# Mutations at the interface of an antibody Fv and a Paenibacillus DUF2508 protein

The binder covers a mostly helical surface of a DUF2508 family protein from Paenibacillus, where aromatic and aliphatic side chains lie among charged and polar ones, together with a short adjoining loop.

Target sequence: MKRLWHGAKKWGQWWNRKERERQEAIELDRLLLVQEIQKAHKEWVTAQLRFEYVMEKEQIDYAVFALEAAEKRFEMLLKQAKGMQITQAEVCAGRSMEGSS

Starting Fv: VH: EVQLLESGGGLVQPGGSLRLSCAASGFTFSTYTMSWVRQAPGKGLEWVSSINWNSVIIYYADSVKGRFTISRDNSKNTLYLQMNSLRAEDTAVYYCARFPARAEFSPDDQAVWGQGTTVTVSS VL: QAVLTQPASLSASPGASASLTCTLRSGINVLVKVIYWYQQKPGSPPQYLLRYLLDSYKQQGSGVPSRFSGSKDASANAGILLISGLQSEDEADYYCMIHHRLIFVFGGGTKLTVL

Here is the predicted structure of the unmutated complex.
């Protein structure tokens, strides 16, 4: 009976560790997506500035495509966050930590 | 302290021309995209045209393309709208406006409207 | 189909809240659009109220009371202007605006009546 109890306890500890590791992987994926959303927003702002300050007409098409690509990437990441059930509060919490510089 | 002041409105016959001006003060005019927005009597707001800081990027509403020309003189802090081949449906109050950048949320980057100038196109 | 649709009118009591909607055309995702809001009183130019993308990506206009706030209803594909603690001076026309493609587009406006 003691050996069966020790085996069951050791097996239950293995399951608890595996479930904890699975949950930690999910939280990392959510954090990485939040960071990518914030990066995509910064890139969108940068693309807007490059569009606003285009020096020559020949640069307009590139600047427009770059701006539209940055906007679309931001949209794509927000849709991915919705699919992962990431809340707006989670997206915003990561941003406030970065704003302290 | 940021101010936009339109002028040049008036009464004109169909097919006539007017040139609107917008005098800007209290900000660095030469770094901002500027816009014209109009409002027909009893109607809503309609975007007309925009021009970026160096006049390289210019867009018009379909309703005014080929008839209106937006321009700016950064040495005079002034925005212009040349309106040709005017029609009765161009009758409106014309506003000069500065709108914020698309994705940027700086406290200094706020929308600003002028007081408006009235254009009446009537026989 | 209009790019932005606003109800023509809305009535609310003093001290209550009003929720003004700005619905985007099918195919334009409200979640990636910065929604700009303007107030216009009779005989006056529009005045900037606020703009909203997300709670961390928003701006209140200078001097605009905190009882004005922006939000979105993603299921309705709509931007929302919330006015709490309604006062008689809040009676005005309210317009939403977005950047669409490379131009600006306005909603048709909502006349808010405070009874």
């Amino acid at each position: 009976m003691k050996r069966l109890w020790h085996g069951a306890k050791k097996w239950g500890q293995w399951w608890n560790r595996k479930e904890r590791e699975r949950q930690e992987a999910i939280e990392l994926d959510r954090l990485l997506l939040v960071q990518e959303i914030q990066k995509a927003h910064k890139e969108w702002v940068t693309a807007q500035l490059r569009f606003e300050y285009v020096m020559e007409k020949e640069q307009i098409d590139y600047a427009v495509f770059a701006l539209e690509a940055a906007e679309k990437r931001f949209e794509m990441l927000l849709k991915q966050a919705k699919g992962m059930q990431i809340t707006q509060a989670e997206v915003c919490a990561g941003r406030s930590m970065e704003g302290s510089s | 302290e940021v101010q936009l002041l339109e002028s040049g409105g008036g009464l004109v016959q169909p097919g006539g021309s007017l040139r609107l001006s917008c005098a800007a003060s209290g900000f660095t005019f030469s770094t901002y995209t500027m816009s014209w927005v109009r409002q027909a009597p009893g109607k809503g707001l309609e975007w007309v045209s925009s021009i970026n800081w160096n006049s390289v990027i210019i867009y018009y509403a379909d309703s005014v393309k080929g008839r209106f020309t937006i321009s700016r003189d950064n040495s005079k802090n002034t925005l212009y709208l040349q309106m040709n081949s005017l029609r009765a449906e161009d009758t409106a109050v014309y506003y000069c406006a500065r709108f914020p950048a698309r994705a940027e949320f700086s406290p200094d980057d706020q929308a600003v409207w002028g007081q408006g100038t009235t254009v009446t196109v009537s026989s | 189909q209009a790019v932005l649709t606003q109800p023509a009118s809305l009535s609310a009591s003093p001290g209550a809240s009003a929720s003004l909607t700005c619905t985007l055309r099918s195919g334009i995702n409200v979640l990636v659009k910065v929604i700009y809001w303007y107030q216009q009183k009779p005989g006056s130019p529009p005045q900037y109220l606020l703009r909203y993308l997300l709670d961390s990506y928003k701006q209140q206009g200078s001097g605009v009371p905190s009882r004005f706030s922006g939000s979105k209803d993603a299921s309705a594909n709509a931007g929302i202007l919330l006015i709490s603690g309604l006062q008689s001076e809040d009676e005005a026309d309210y317009y939403c605006m977005i950047h669409h493609r490379l131009i600006f587009v306005f909603g048709g406006g909502t006349k808010l009546t405070v009874l």

All structures and binding outcomes here are a model's in silico predictions, not measurements. Binder residues are marked HC (heavy chain) or LC (light chain), and unmarked residues belong to the target. Numbering runs sequentially along each chain rather than following an antibody scheme. Each candidate is built on, and compared with, the working design, the best one so far.

## HC T31→S

Predicted affinity is essentially unchanged by HC T31→S. This CDR-H1 residue hydrogen-bonds to target Y53 through its backbone, and serine does the same, so the threonine methyl group appears dispensable. The starting Fv remains the working design.

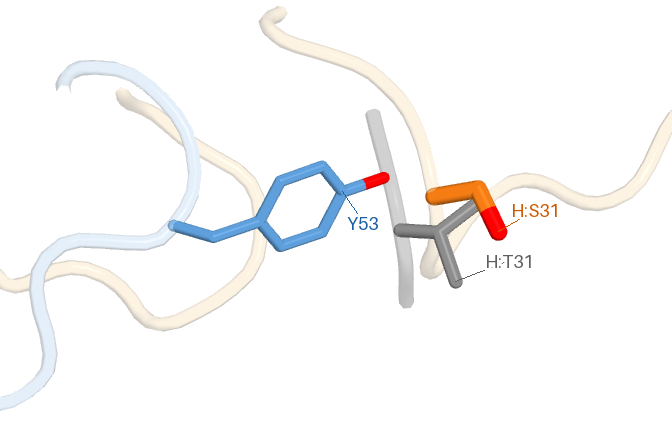
HC T31→S beside target Y53, with the old side chain in gray, the new one in orange and the target in blue. Throughout, dashed lines are the polar contacts of just the one model drawn; some don't hold up in repeat predictions, and the text doesn't count them.

## LC Y57→H

With LC Y57→H, the Fv is about as likely to bind, by the model. The CDR-L2 tyrosine rests against H41 and R95, whereas the smaller histidine ring keeps only H41. Hydrogen bonds from HC T31, HC N52 and LC S56 also disappear, at no evident cost. Tyrosine stays.

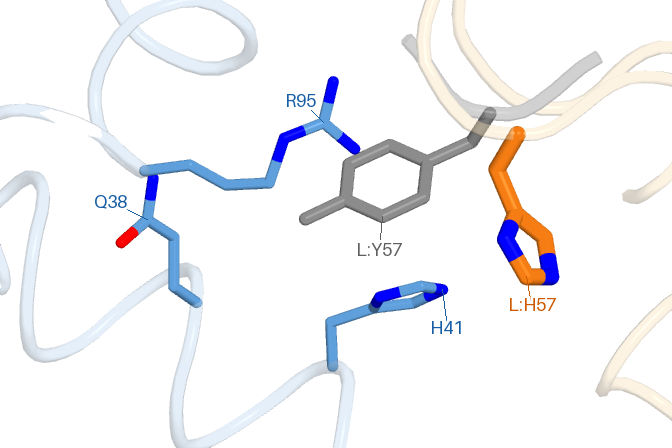
LC Y57→H with target Q38, H41 and R95.

## HC A103→Y

HC A103→Y leaves predicted affinity about level. Alanine, in CDR-H3, lies against W44 and V45 and makes a backbone hydrogen bond to H41. Tyrosine exchanges these for packing against Q48, and LC S56 loses its backbone bond to R95. The new contact may offset the losses, but the mutation is not kept.

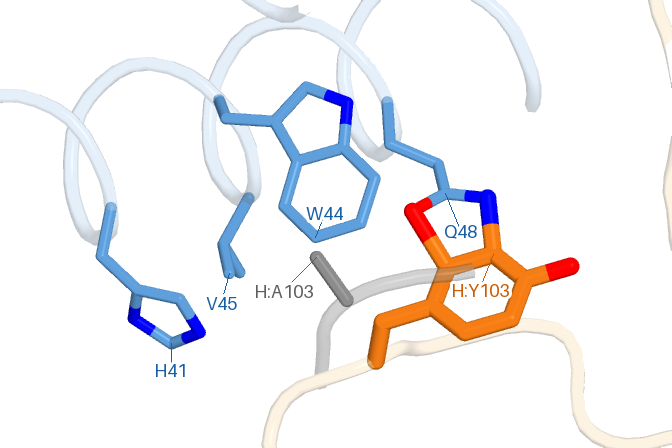
HC A103→Y among target H41, W44, V45 and Q48.

## LC Y52→N

The LC Y52→N candidate shows no appreciable change in predicted affinity. Tyrosine, in CDR-L2, hydrogen-bonds to Q88, while the shorter asparagine makes no lasting contact with the target. The LC S56 bond to R95 is again absent. Neither bond seems essential, and the working design stands.

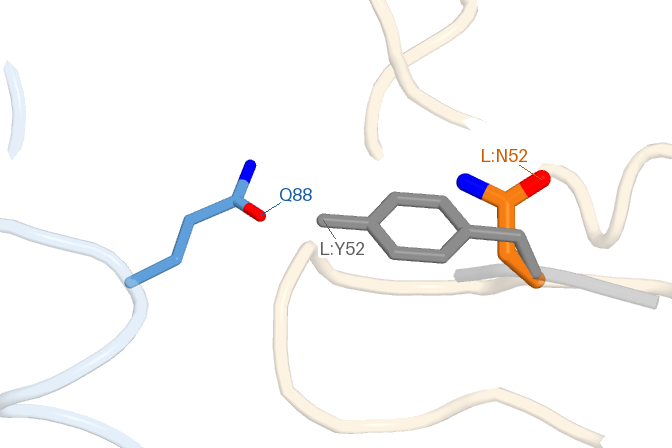
LC Y52→N near target Q88.

## HC A101→V + LC L53→W

Predicted affinity is lower with HC A101→V + LC L53→W. In CDR-H3, alanine only grazes Q48, and valine grazes Q48 and E52. In CDR-L2, tryptophan retains leucine's contact with F74 and extends to H41 and W44, while HC T31 loses its bond to Y53. The added bulk may fit poorly despite the wider contact, though neither mutation can be blamed alone. Both are dropped.

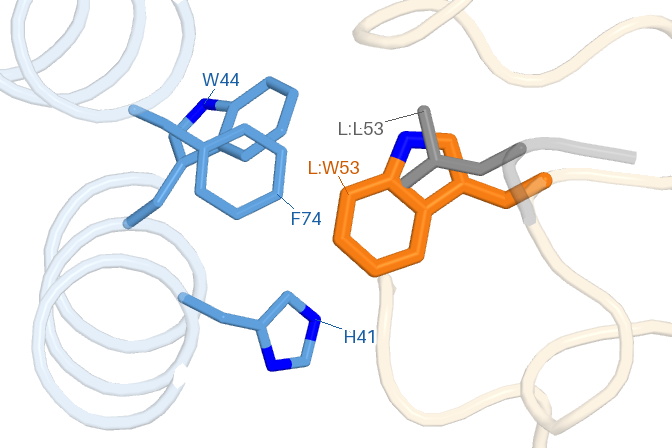
LC L53→W with target H41, W44 and F74.

## HC E104→G

By the model, HC E104→G makes binding neither more nor less likely. The CDR-H3 glutamate merely brushes V45, and glycine has similarly faint contact with H41 and V45. HC R102 gains a hydrogen bond to Q48 as LC S56 loses its bond to R95. The glutamate side chain seems to contribute little, but its removal is not carried forward.

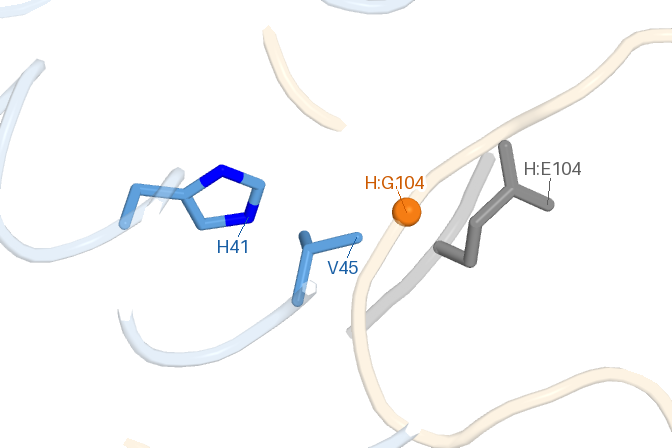
HC E104→G beside target H41 and V45.

## LC L54→Y

Predicted affinity holds steady with LC L54→Y. Like leucine, tyrosine at this CDR-L2 position packs against Q88, and it adds contact with C92 and a hydrogen bond to H41. Backbone bonds from HC T31 to Y53 and LC S56 to R95 are lost. The extra local contact brings no net benefit, so leucine stays.

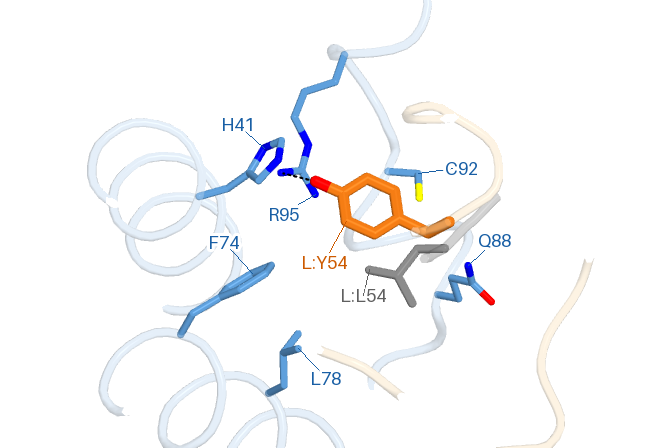
LC L54→Y with target H41, F74, L78, Q88, C92 and R95.

## LC V32→F

LC V32→F makes the Fv far less likely to bind, by the model. The CDR-L1 valine sits against F74 and E75 on a target helix. With phenylalanine, the model cannot place the binder reliably, so there are no new contacts to interpret. A plausible inference is that the site is too tight for an aromatic ring. The mutation is discarded.

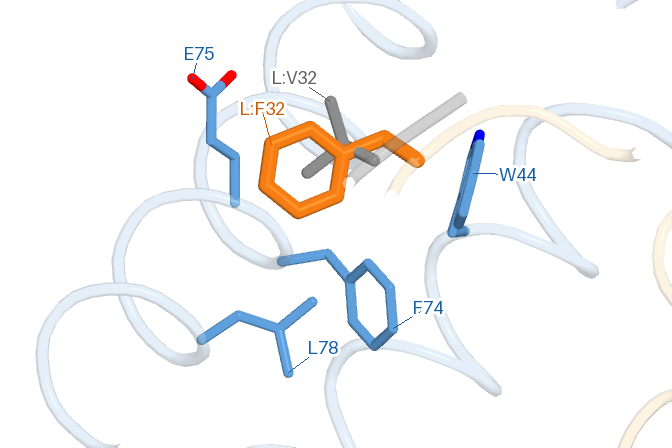
LC V32→F with target W44, F74, E75 and L78.

## HC E104→D

Predicted affinity is higher with HC E104→D. Aspartate keeps the negative charge on a shorter side chain and settles against V45, which glutamate hardly reaches. Nearby, HC R102 gains a salt bridge to E52, and the HC A103 backbone gains a hydrogen bond to Q48. Because glycine is neutral here, removing glutamate is not enough; a short acidic side chain may help seat CDR-H3. This candidate becomes the working design.

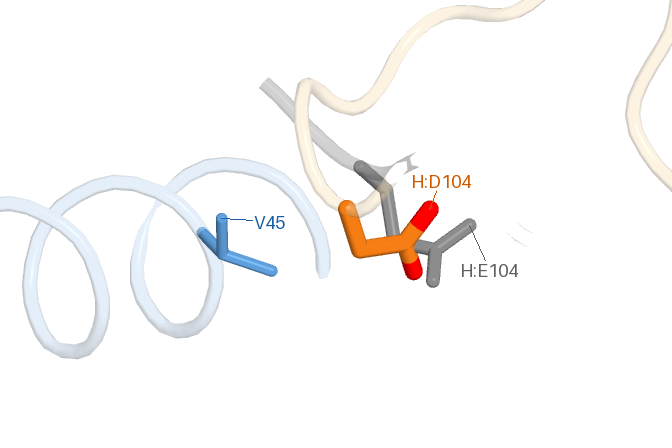
HC E104→D next to target V45.

## HC A103→L

With HC A103→L, the Fv is more likely to bind, by the model. Leucine preserves the backbone bonds to H41 and Q48 and the contact with W44, and adds packing against Q48. Elsewhere, hydrogen bonds form from HC A101 to Q48 and HC W53 to E52, and HC I57 meets V54. Contacts from HC T31 to Y53, HC W53 to M55 and HC R102 to Q48 are lost.

Leucine may fill the space while sparing the backbone bonding that tyrosine gives up, although tyrosine is tested without HC E104→D. The mutation joins the working design.

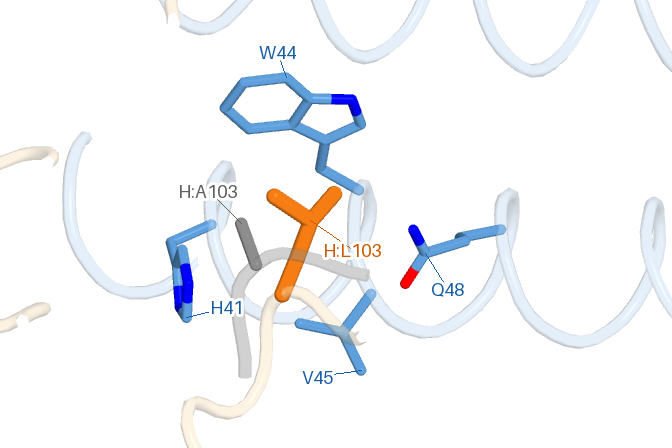
HC A103→L among target H41, W44, V45 and Q48.

## LC S56→E + LC Y57→S

The pair LC S56→E + LC Y57→S lowers predicted affinity. Glutamate lies against C92 and R95 but lacks the original serine's hydrogen bond to the C92 backbone. Replacing the neighboring tyrosine turns packing against H41 into glancing contact with H41 and R95. HC L103 also loses its backbone bonds to H41 and Q48, and packing shifts elsewhere in both chains. Losing the ring may unsettle the region around H41, but the mutations are not tested separately. Neither is kept.

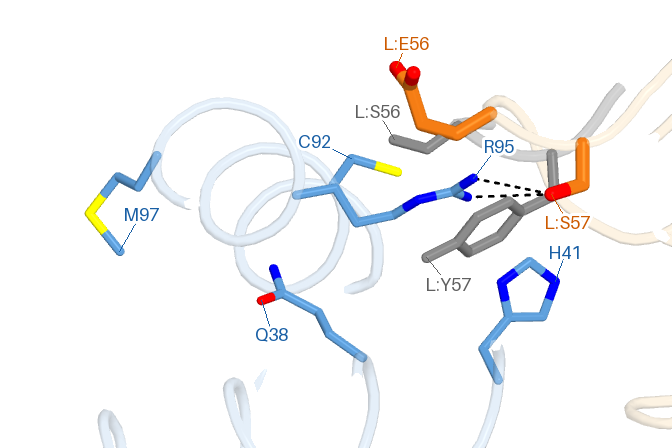
LC S56→E + LC Y57→S with target Q38, H41, C92, R95 and M97.

## LC S56→N

LC S56→N gives about the same predicted affinity as the working design. Asparagine still touches C92, and replaces serine's hydrogen bond there with packing and a backbone bond to R95. The salt bridge from LC R101 to E68 is lost. These changes appear to balance, and the candidate is set aside.

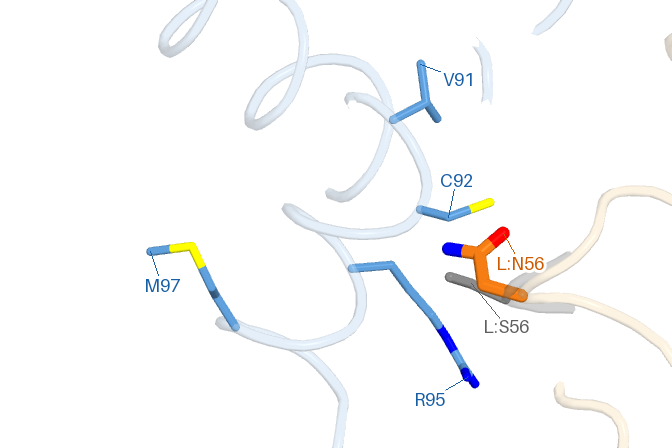
LC S56→N near target V91, C92, R95 and M97.

## LC R101→H

The model finds binding about equally likely with LC R101→H. The CDR-L3 arginine forms a salt bridge with E68, which the shorter, mostly uncharged histidine scarcely contacts. HC V56 also loses contact with M55. The contacts do not explain why these losses are tolerated. Arginine is retained.

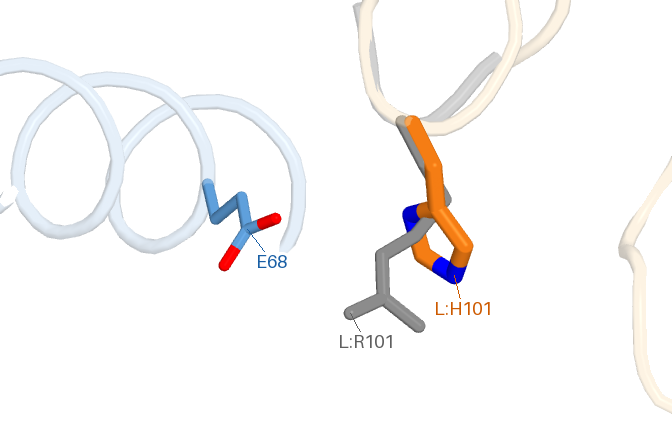
LC R101→H beside target E68.

## LC S56→A + LC H100→R

Together, LC S56→A + LC H100→R raise predicted affinity. Alanine gives up the hydrogen bond to C92 but packs against V91 and C92, with a backbone bond to R95. In CDR-L3, arginine forms a salt bridge to E68 where histidine has no stable contact. Heavy-chain contacts also rearrange, with HC R102 now against L49.

A methyl group suits the nonpolar V91 and C92, and a long cationic side chain suits E68, so either mutation or both could be responsible. The pair is carried forward.

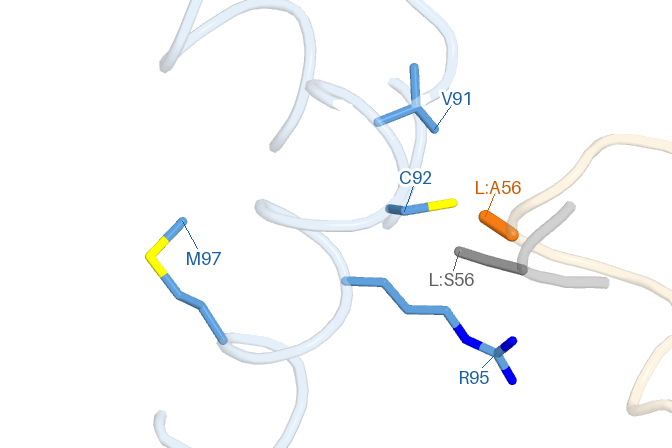
LC S56→A near target V91, C92, R95 and M97.

## HC V56→W + HC I57→T

Predicted affinity is much lower with HC V56→W + HC I57→T. These CDR-H2 residues cover the target's short loop and its flanks: valine meets E56, K57 and I60, and isoleucine meets F51, E52, V54 and I60. Tryptophan loses E56, and threonine keeps only F51. Farther away, LC L53 parts from W44 and F74 and LC A56 from V91, although LC Y52 gains a bond to Q88.

Extra bulk beside a smaller, more polar residue probably disrupts a close hydrophobic fit, but each mutation's share is unknown. The working design is unchanged.

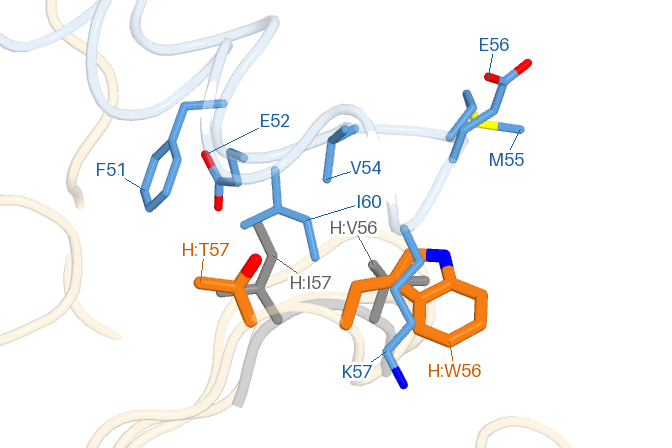
HC V56→W + HC I57→T with target F51, E52, V54, M55, E56, K57 and I60.

## HC A103→L + HC E104→D + LC S56→A + LC H100→R

The best design of the series carries these four mutations. By the model, it is far more likely to bind than the starting Fv, and its interface is confidently predicted.

Final Fv: VH: EVQLLESGGGLVQPGGSLRLSCAASGFTFSTYTMSWVRQAPGKGLEWVSSINWNSVIIYYADSVKGRFTISRDNSKNTLYLQMNSLRAEDTAVYYCARFPARLDFSPDDQAVWGQGTTVTVSS VL: QAVLTQPASLSASPGASASLTCTLRSGINVLVKVIYWYQQKPGSPPQYLLRYLLDAYKQQGSGVPSRFSGSKDASANAGILLISGLQSEDEADYYCMIHRRLIFVFGGGTKLTVL

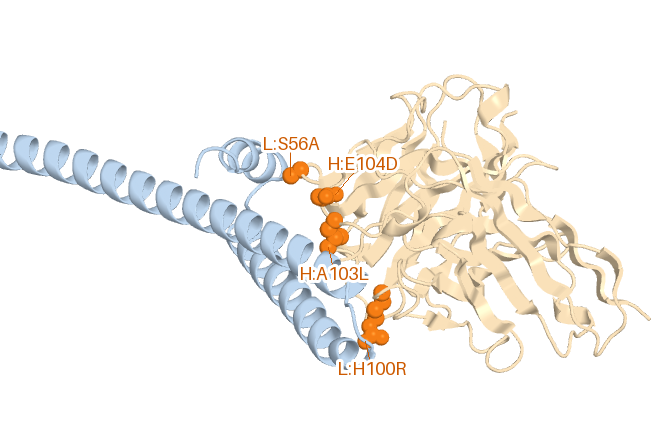
The final complex, with the target in pale blue, the binder in pale orange and side chains that differ from the start as orange spheres.

## What the predictions favor

Against H41, W44, V45 and Q48, the predictions favor leucine at HC 103, with its backbone bonded to H41, and a short acidic residue at HC 104. Around F51, I60 and the intervening loop, they favor keeping the branched aliphatic pair HC V56 and HC I57, while HC N52 and HC N54 hydrogen-bond to the target backbone.

On the light chain, the favored design places compact LC V32 against E75, LC L53 against W44 and F74, and a ring at LC 57 against H41. It combines a small nonpolar residue at LC 56, facing V91 and C92, with arginine at LC 100, facing E68, though these are supported only as a pair. HC 31, LC 52, LC 54 and LC 101 tolerate the replacements tested.

The predictions argue most strongly against phenylalanine at LC 32 and against HC V56→W + HC I57→T. They also disfavor enlarging HC 101 and LC 53 together, or pairing glutamate at LC 56 with loss of the LC 57 ring. Overall, they favor modest adjustments of fit on this surface: no candidate that introduces a large aromatic side chain raises predicted affinity.